# Side-chain replacements in an antibody against insulin

The starting design is an antibody Fv modelled against insulin from the fish group Euacanthomorphacea, with both chains gathered around one loop of the target. All structures and outcomes here are computed predictions, and none has been tested experimentally.

Target sequence: MLFFSVFINIHLYLFTYYLFCPEHLCGSHLVDALYLVCGDRGFFYNPKRDRGIVEQCCHKPCNIFDLQNYCN

Starting design: VH: QVQLQESGPGLVKPSETLSLTCTVSGGSISGYFWSWVRQPPGKGLEWIGYIDDSGTPNYNPSLKSRLTISVDMSKSQFSLTLSSATAADTAVYYCARDDMDKPDIASDYWGQGTLVTVSS VL: DIVMTQSPLSLPVTPGEPASISCRSSQSLVNPNGDSRLAWYLQKPGQSPQLLIYLASKRLSGVPDRFSGSGSGTDFTLKISRVEAEDVGVYYCMQDLQLPETFGQGTRLEIK

Co-folded model of the target and the binder:
Amino acid sequence: MLFFSVFINIHLYLFTYYLFCPEHLCGSHLVDALYLVCGDRGFFYNPKRDRGIVEQCCHKPCNIFDLQNYCN
Amino acid sequence: QVQLQESGPGLVKPSETLSLTCTVSGGSISGYFWSWVRQPPGKGLEWIGYIDDSGTPNYNPSLKSRLTISVDMSKSQFSLTLSSATAADTAVYYCARDDMDKPDIASDYWGQGTLVTVSS
Amino acid sequence: DIVMTQSPLSLPVTPGEPASISCRSSQSLVNPNGDSRLAWYLQKPGQSPQLLIYLASKRLSGVPDRFSGSGSGTDFTLKISRVEAEDVGVYYCMQDLQLPETFGQGTRLEIK
């Protein structure tokens, strides 16, 4: 049943996508999200030097587009 | 006058835990990041990690599995432990401070450093 | 990790003469603001490192104006216009764009 397999995969994709809707991302969760969004490009992360990502994503909810600004 | 003073045992046996404390006097823990950097004798500098004033650490991945950095606000101290010590951990250990309000400036306030030797 | 490579590793100089130290990073150090996150430290004999230059070219308050930094992206230079006896020590470049923060191998400046 190829059609049912594709339909199940779409549901898993949508569920996974909702996990990355705007939410408070702090510490290791923020780093994990950057790994997911930036992939092989990598990302720059040093909260001592750029507090913007912590203020935007830990103290406020942020989305995939906010995180993409930190990809290399 | 803010002062940073590293303290701990100068000699650690192999496989034991290396423990150091940085005592902050004449100033606040709040509003700063607190870092550890080490330097093996005759060699260069290696960044170990830091902790913010809320107790959230960030570690060098090369040491992360053995490393704990913590802060004690009531004692104005922050600490480093490195488990399963080896001779490669022999170094001068420095503590350093970064101002959260001045992120452009690199670490500019350092302690004197303390030598830790890992040997039988 | 970002690898920082310094040259020369040993730099004998005559007092009063200029000195120049090169640092190259394995990738761009430019942050979103367009600043290069590159610092220069001096470690005098028996002392802890002291910051001289941050953001590639900005001199920390209290550092003599004979020290100047230049470069951007991946190639950086520290210049000392006239070397003094007190300038002896090991010079390190360091990047703090991303964790782990990393240092160059050091350049030992000596009086000949």
């Amino acid at each position: 049943m190829l059609f049912f397999s594709v339909f199940i995969n779409i549901h898993l994709y949508l569920f996974t996508y909702y996990l990355f809707c705007p939410e408070h991302l702090c510490g290791s969760h923020l780093v994990d999200a950057l790994y997911l969004v930036c992939g092989d490009r990598g990302f720059f992360y040093n909260p001592k030097r750029d507090r913007g990502i912590v203020e935007q994503c830990c103290h406020k909810p942020c989305n995939i587009f906010d995180l993409q600004n930190y990809c290399n | 006058q803010v002062q940073l003073q590293e303290s701990g045992p100068g000699l650690v046996k192999p496989s034991e835990t290396l423990s150091l404390t940085c005592t902050v006097s004449g100033g606040s823990i709040s509003g700063y990041f607190w870092s550890w950097v080490r330097q093996p004798p005759g060699k260069g500098l290696e960044w170990i990690g830091y902790i913010d004033d809320s107790g959230t650490p960030n570690y060098n991945p090369s040491l992360k599995s053995r490393l704990t950095i913590s802060v004690d606000m009531s004692k104005s101290q922050f600490s480093l432990t490195l488990s399963s010590a080896t001779a490669a951990d022999t170094a001068v250990y420095y503590c350093a401070r970064d101002d959260m309000d001045k992120p452009d400036i690199a670490s500019d306030y350092w302690g004197q450093g303390t030598l830790v030797t890992v040997s039988s | 990790d970002i690898v920082m490579t310094q040259s020369p590793l040993s730099l004998p100089v005559t007092p009063g003469e200029p000195a120049s130290i090169s640092c190259r990073s394995s990738q761009s150090l430019v942050n979103p603001n367009g600043d290069s996150r590159l610092a220069w430290y001096l470690q005098k004999p028996g002392q802890s490192p002291q910051l001289l230059i941050y953001l590639a070219s900005k001199r920390l308050s209290g550092v003599p104006d004979r020290f100047s930094g230049s470069g951007s992206g991946t190639d950086f230079t520290l210049k000392i216009s006239r070397v003094e006896a007190e300038d002896v020590g090991v010079y390190y470049c360091m990047q703090d764009l991303q964790l782990p923060e990393t240092f160059g191998q050091g350049t030992r400046l000596e009086i000949k």

The prefixes H: and L: mark the antibody's heavy and light chains, each numbered sequentially; residues without a prefix belong to insulin.

Insulin's Lys48 lies against H:Phe33 and H:Tyr50 and forms salt bridges with H:Asp98 and L:Glu101. Arg49 pairs with H:Asp98 and L:Asp96, while also touching the similarly charged L:Arg37. Earlier in the loop, Phe44 rests against L:Pro32, L:Leu97 and L:Gln98.

## H:F33E and H:S107T

What do a glutamate in CDR-H1 and a threonine in CDR-H3 do? The pair is computed to be favorable and becomes the running best. H:Glu33 lies against Lys48 as the phenylalanine did, now placing a negative charge near the lysine. H:Thr107 hydrogen-bonds to Arg49, which the serine only grazed. Either replacement could account for the gain.

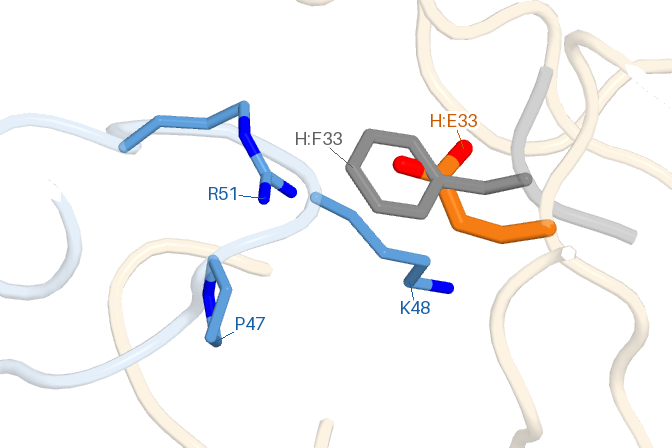
H:F33E near Pro47, Lys48 and Arg51, with the old side chain gray, the new one orange and target residues blue. Dashes in these pictures mark polar contacts in a single prediction; the text counts only contacts that most of the models share.

## L:P32Q

How does glutamine fare in place of this CDR-L1 proline? The score is essentially level, so proline stays. Glutamine keeps the Phe44 contact, touches Tyr70 and hydrogen-bonds to the Asn69 backbone, yet these contacts bring no clear benefit.

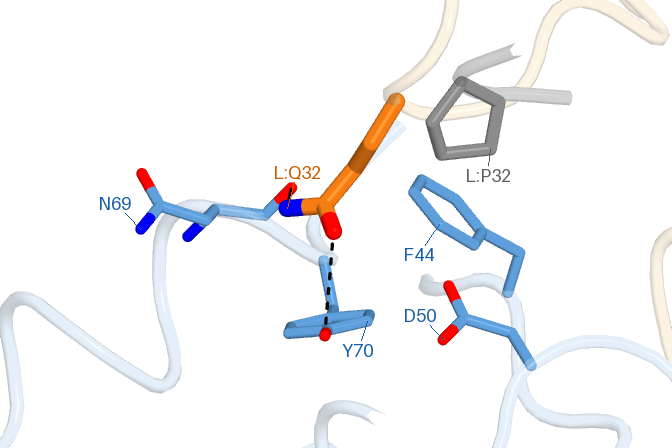
L:P32Q beside Phe44, Asp50, Asn69 and Tyr70.

## L:L97Y

What if a CDR-L3 leucine becomes tyrosine? The mutant is superior by the score and is carried forward. Leucine touched only Phe44. Tyrosine lies against both Phe43 and Phe44, hydrogen-bonds to Asn72 and the Phe44 backbone, and pairs its own backbone with that of Tyr45. A ring with a polar tip plausibly suits this mixed surface. Nearby, L:Gln98 shifts to Phe43 and L:Asn31 meets Phe44, while H:Ser35 loses its hydrogen bond to Lys48.

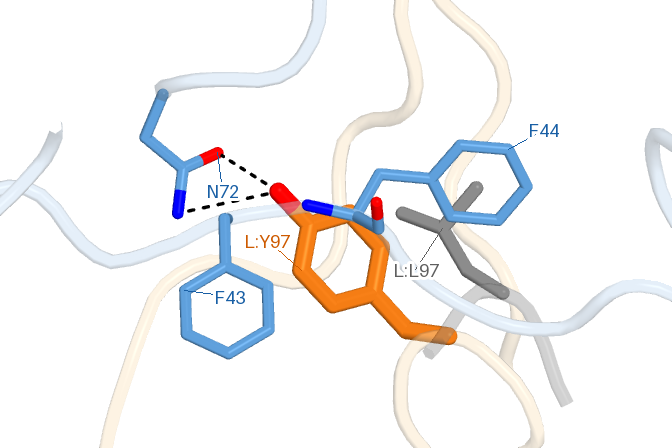
L:L97Y with Phe43, Phe44 and Asn72.

## H:A106F and L:R37A

What follows from enlarging a CDR-H3 alanine and trimming the CDR-L1 arginine? This is computed to be strongly unfavorable, and neither replacement is kept. H:Phe106 only brushes Arg49, as alanine did. L:Ala37 loses touch with the target, and the hydrogen bonds from the H:Ile105 backbone to Arg49 and from L:Glu101 to Asn46 disappear. Despite its charge, L:Arg37 may help seat Arg49, though the added ring could also be responsible.

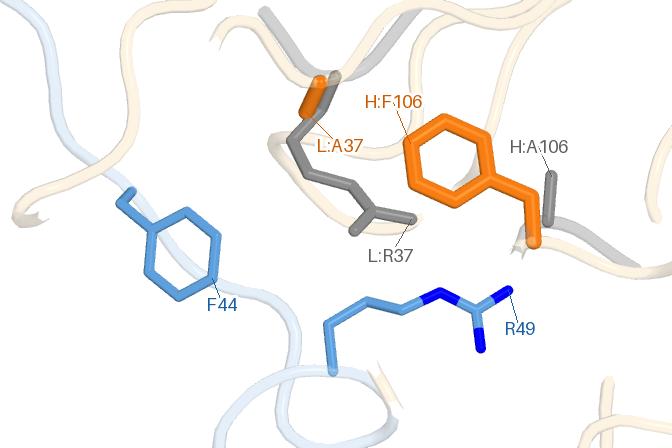
L:R37A and H:A106F near Phe44 and Arg49.

## H:S54D and L:N31H

How do aspartate in CDR-H2 and histidine in CDR-L1 perform together? They are superior by the score, and both join the running best. L:His31 keeps the asparagine's contact with Phe44 and adds packing and a hydrogen bond with Asp50. Neither H:Ser54 nor H:Asp54 makes lasting contact. Histidine thus offers the more visible explanation, although the added negative charge might act at a distance.

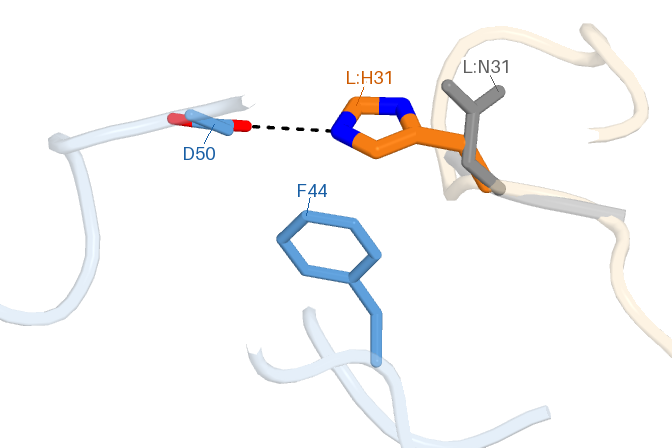
L:N31H beside Phe44 and Asp50.

## H:E33F and L:Y97L

What happens when these positions regain their starting residues? The mutant is far inferior by the score and is dropped. H:Phe33 still touches Lys48 and also meets Arg51, but offers neither an opposite charge. L:Leu97 retains only the Phe44 contact, giving up Phe43 and the tyrosine's hydrogen bonds.

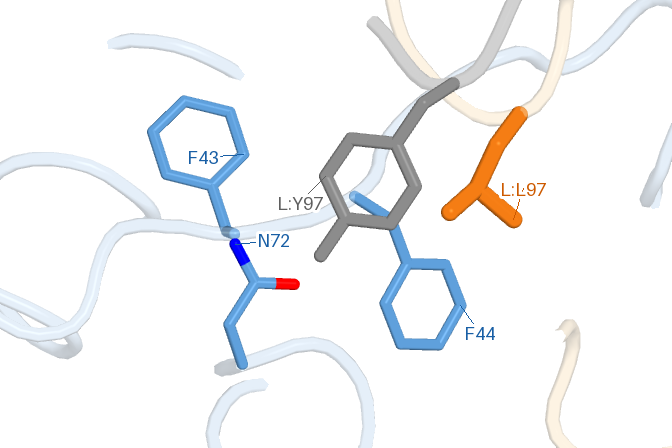
L:Y97L with Phe43, Phe44 and Asn72.

## H:Y50A and L:R37S

What is the effect of shortening the CDR-H2 tyrosine and the CDR-L1 arginine? It is computed to be highly unfavorable, so the running best stands. H:Ala50 no longer reaches Lys48, nor L:Ser37 Arg49. Arg49 also loses its bonds to H:Asp98 and the H:Ile105 backbone, and new contacts elsewhere, with Ser28, Tyr45 and Arg51, apparently fail to compensate. Neither shortening can be singled out as the cause.

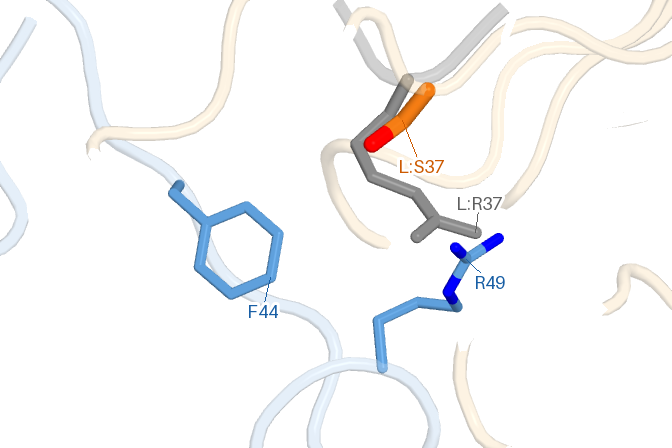
L:R37S near Phe44 and Arg49.

## L:Y97L

How does the return to leucine fare alone? It is inferior by the score, and tyrosine stays. The contacts with Phe43, Tyr45 and Asn72 vanish again, as does the hydrogen bond from L:Gln98 to the Phe43 backbone. The setback is smaller than with H:E33F included, suggesting that H:Glu33 makes its own contribution.

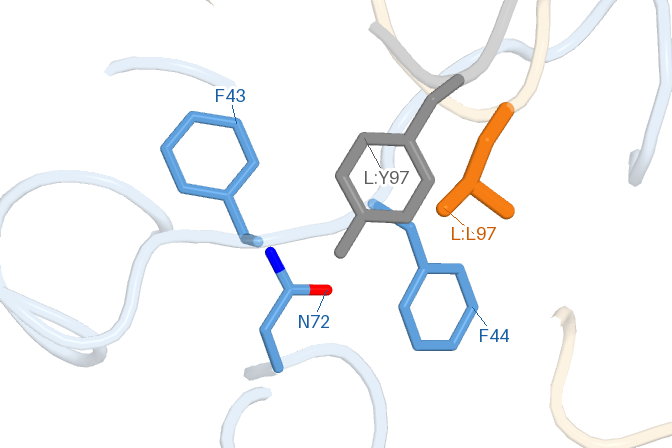
L:Y97L beside Phe43, Phe44 and Asn72.

## L:D96Q

What if this CDR-L3 aspartate becomes a neutral amide? The replacement is computed to be very unfavorable and is discarded. Glutamine preserves the backbone hydrogen bond to Asn46 and still lies against Arg49, but the salt bridge is gone. Arg49 pairs with L:Glu101 and parts from L:Arg37. A short, negatively charged side chain seems important at this spot.

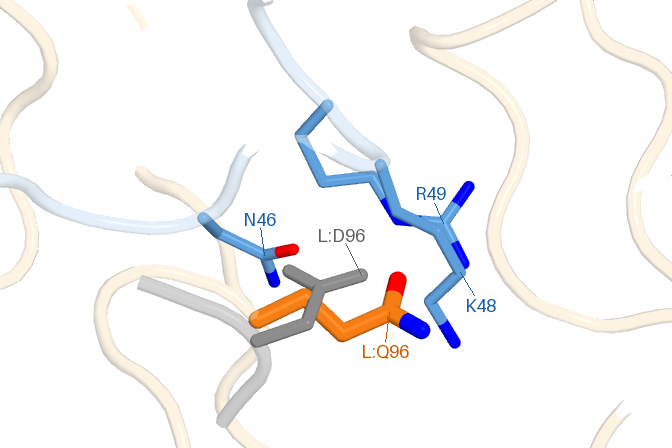
L:D96Q among Asn46, Lys48 and Arg49.

## L:S28T and L:Y97G

How does threonine in CDR-L1 combine with glycine in CDR-L3? By the score, the pair is far inferior and is set aside. L:Thr28 settles against Asn72, which serine hardly reached. L:Gly97 keeps the backbone pairing with Tyr45 but has no side chain to cover Phe43 and Phe44. Lost packing and a more flexible loop are plausible causes.

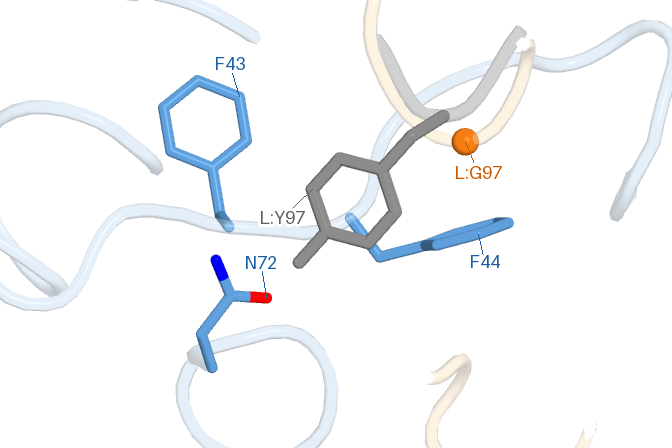
L:Y97G with Phe43, Phe44 and Asn72.

## L:D96W

What does tryptophan do in place of L:Asp96? It is computed to be strongly unfavorable, and aspartate remains. The complex cannot be placed reliably, so the new contacts are unknown. A bulky neutral ring cannot supply the salt bridge to Arg49 and may also crowd the site.

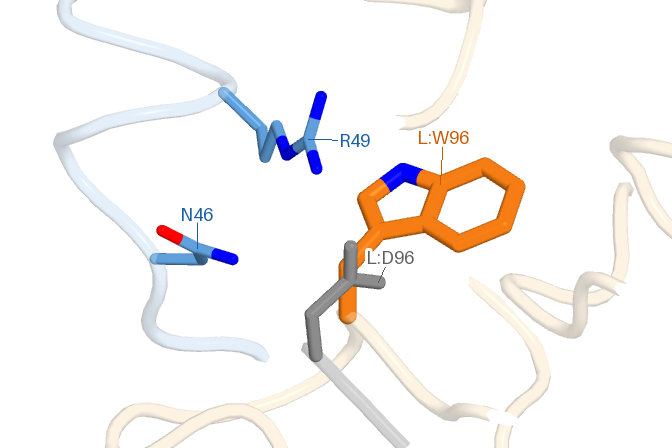
L:D96W near Asn46 and Arg49.

## L:Y97F and L:E101L

What comes of making both these CDR-L3 residues less polar? The mutant is greatly inferior by the score and is not kept. Its structure is too uncertain to interpret. Chemically, it lacks both the tyrosine hydroxyl and the carboxylate that engaged Asn46 and Lys48.

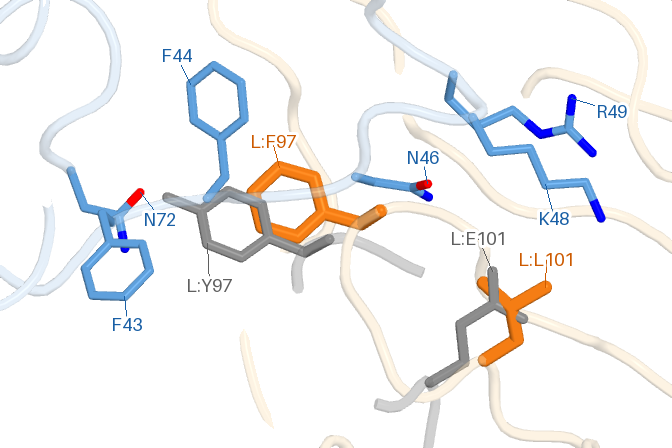
L:Y97F and L:E101L with Phe43, Phe44, Asn46, Lys48, Arg49 and Asn72.

## H:E33F and L:H31N

How does restoring the original phenylalanine and asparagine turn out? The combination is computed to be unfavorable, leaving the running best unchanged. Packing against Lys48 and Phe44 persists, but L:Asn31 lacks the histidine's hold on Asp50, and H:Phe33 removes an acid beside Lys48. Both losses may matter.

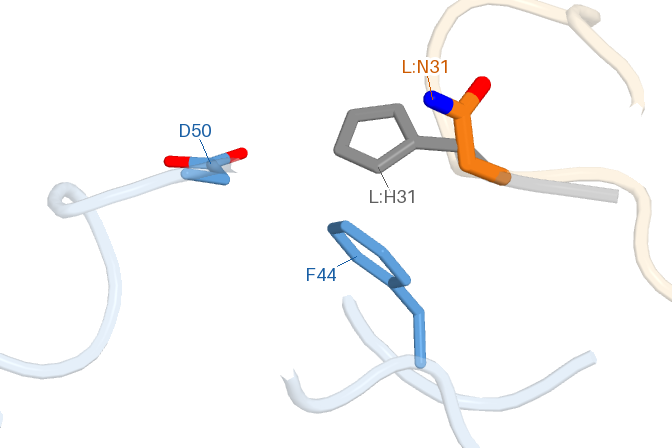
L:H31N beside Phe44 and Asp50.

## H:D98Y and L:Y97A

What if CDR-H3 gains a tyrosine while CDR-L3 loses one? The result is far inferior by the score and is passed over. No dependable arrangement of the complex emerges. The replacements remove the acid that bridged Lys48 and Arg49, along with the ring that covered Phe43 and Phe44.

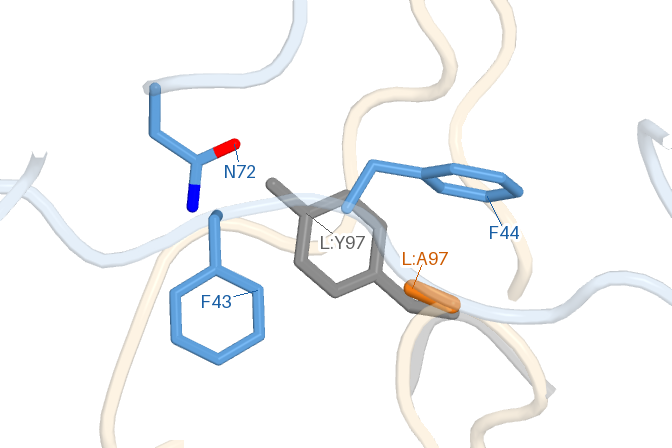
L:Y97A with Phe43, Phe44 and Asn72.

## H:D98Y

And the CDR-H3 tyrosine by itself? This is computed to be highly unfavorable too, so aspartate is retained. The placement is again uncertain, even with L:Tyr97 present. Losing the salt bridges to Lys48 and Arg49 is a likely cause, perhaps compounded by the ring's bulk.

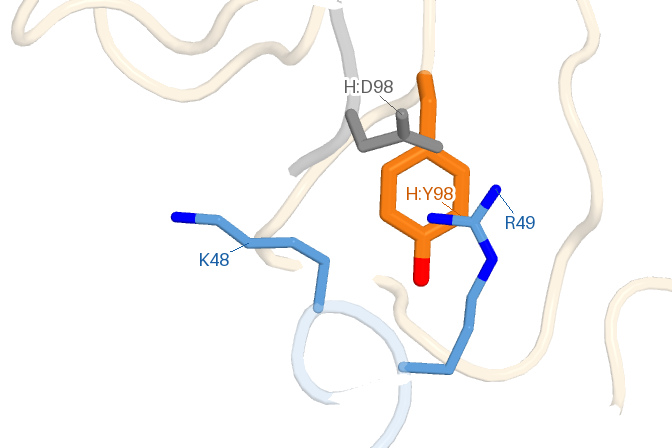
H:D98Y near Lys48 and Arg49.

## H:D52E

What does lengthening a CDR-H2 acid change? The mutant is about equal by the score and is not adopted. Glutamate forms a salt bridge with Arg51, which aspartate scarcely reached. The cost of ordering and desolvating a flexible side chain may offset that attraction.

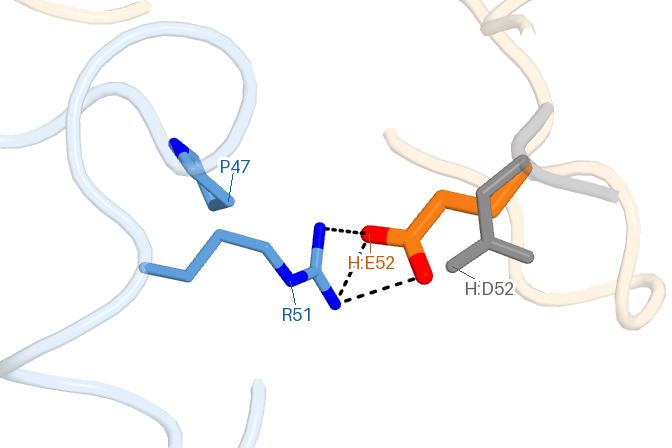
H:D52E beside Pro47 and Arg51.

## L:E101L

How does leucine fare here with L:Tyr97 intact? The score puts it far inferior to the running best, which keeps glutamate. The modelled complex is unreliable, but leucine can reproduce neither the side-chain hydrogen bond to Asn46 nor the salt bridge to Lys48. This replacement could explain the earlier result with L:Y97F, so the value of the tyrosine hydroxyl remains open.

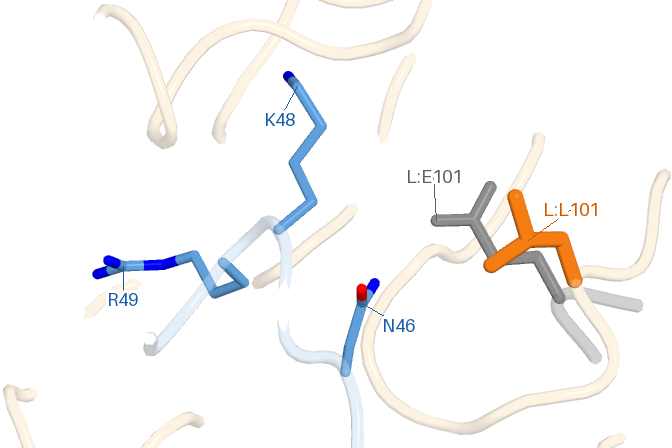
L:E101L among Asn46, Lys48 and Arg49.

## L:S28N and L:Y97N

What happens with asparagine at both positions? The pair is computed to be roughly neutral, and the running best stays. L:Asn97 keeps only the backbone pairing with Tyr45. Meanwhile, L:Asn28 gains packing and a backbone hydrogen bond with Asn72, which L:Val30 now touches too. These contacts may make up for the missing ring.

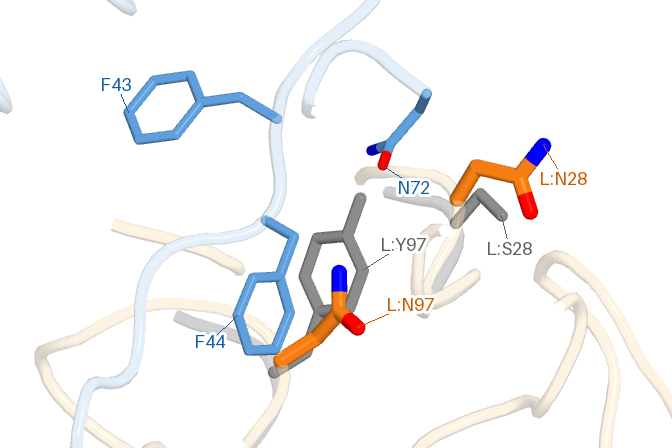
L:Y97N and L:S28N with Phe43, Phe44 and Asn72.

## The resulting design and what insulin asks of a binder

The overall best carries H:F33E, H:S54D, H:S107T, L:N31H and L:L97Y. It is far superior to the starting design by the score, and its interface is predicted with confidence.

Final design: VH: QVQLQESGPGLVKPSETLSLTCTVSGGSISGYEWSWVRQPPGKGLEWIGYIDDDGTPNYNPSLKSRLTISVDMSKSQFSLTLSSATAADTAVYYCARDDMDKPDIATDYWGQGTLVTVSS VL: DIVMTQSPLSLPVTPGEPASISCRSSQSLVHPNGDSRLAWYLQKPGQSPQLLIYLASKRLSGVPDRFSGSGSGTDFTLKISRVEAEDVGVYYCMQDYQLPETFGQGTRLEIK

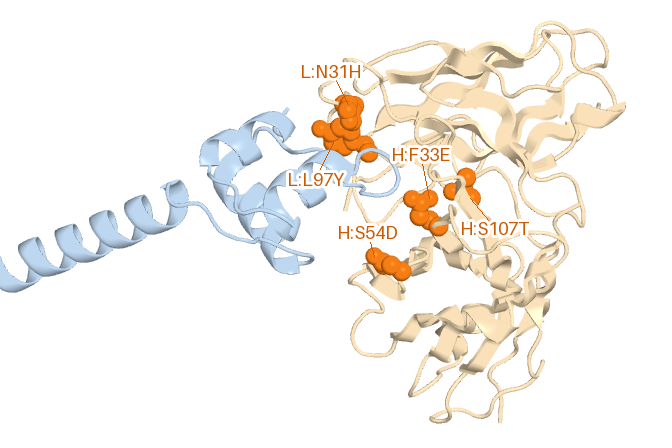
The whole final complex, with insulin pale blue, the antibody pale orange and side chains that differ from the start as orange spheres.

Above all, the predictions favor acids around insulin's Lys48 and Arg49. H:Asp98, L:Asp96 and L:Glu101 supply the salt bridges, and every neutral replacement tried at these positions is very costly. H:Glu33 appears to help beside Lys48, and H:Thr107 offers Arg49 a hydrogen bond. H:Tyr50 and L:Arg37 flank these basic residues and seem worth keeping, although that evidence comes only from paired replacements.

At Phe43 and Phe44, the predictions favor L:Tyr97 over leucine, probably because it combines aromatic packing with hydrogen bonds. Asparagine is tolerated there alongside L:Asn28, so a ring is not the only solution. L:His31, a polar ring spanning Phe44 and Asp50, also belongs to the favored combination.

The computed results argue against neutralizing the central acids, filling their positions with bulky rings, or removing an arginine merely because it sits near a like charge. Extra polar contacts at the rim, to Asn69 or Arg51, bring no clear predicted gain.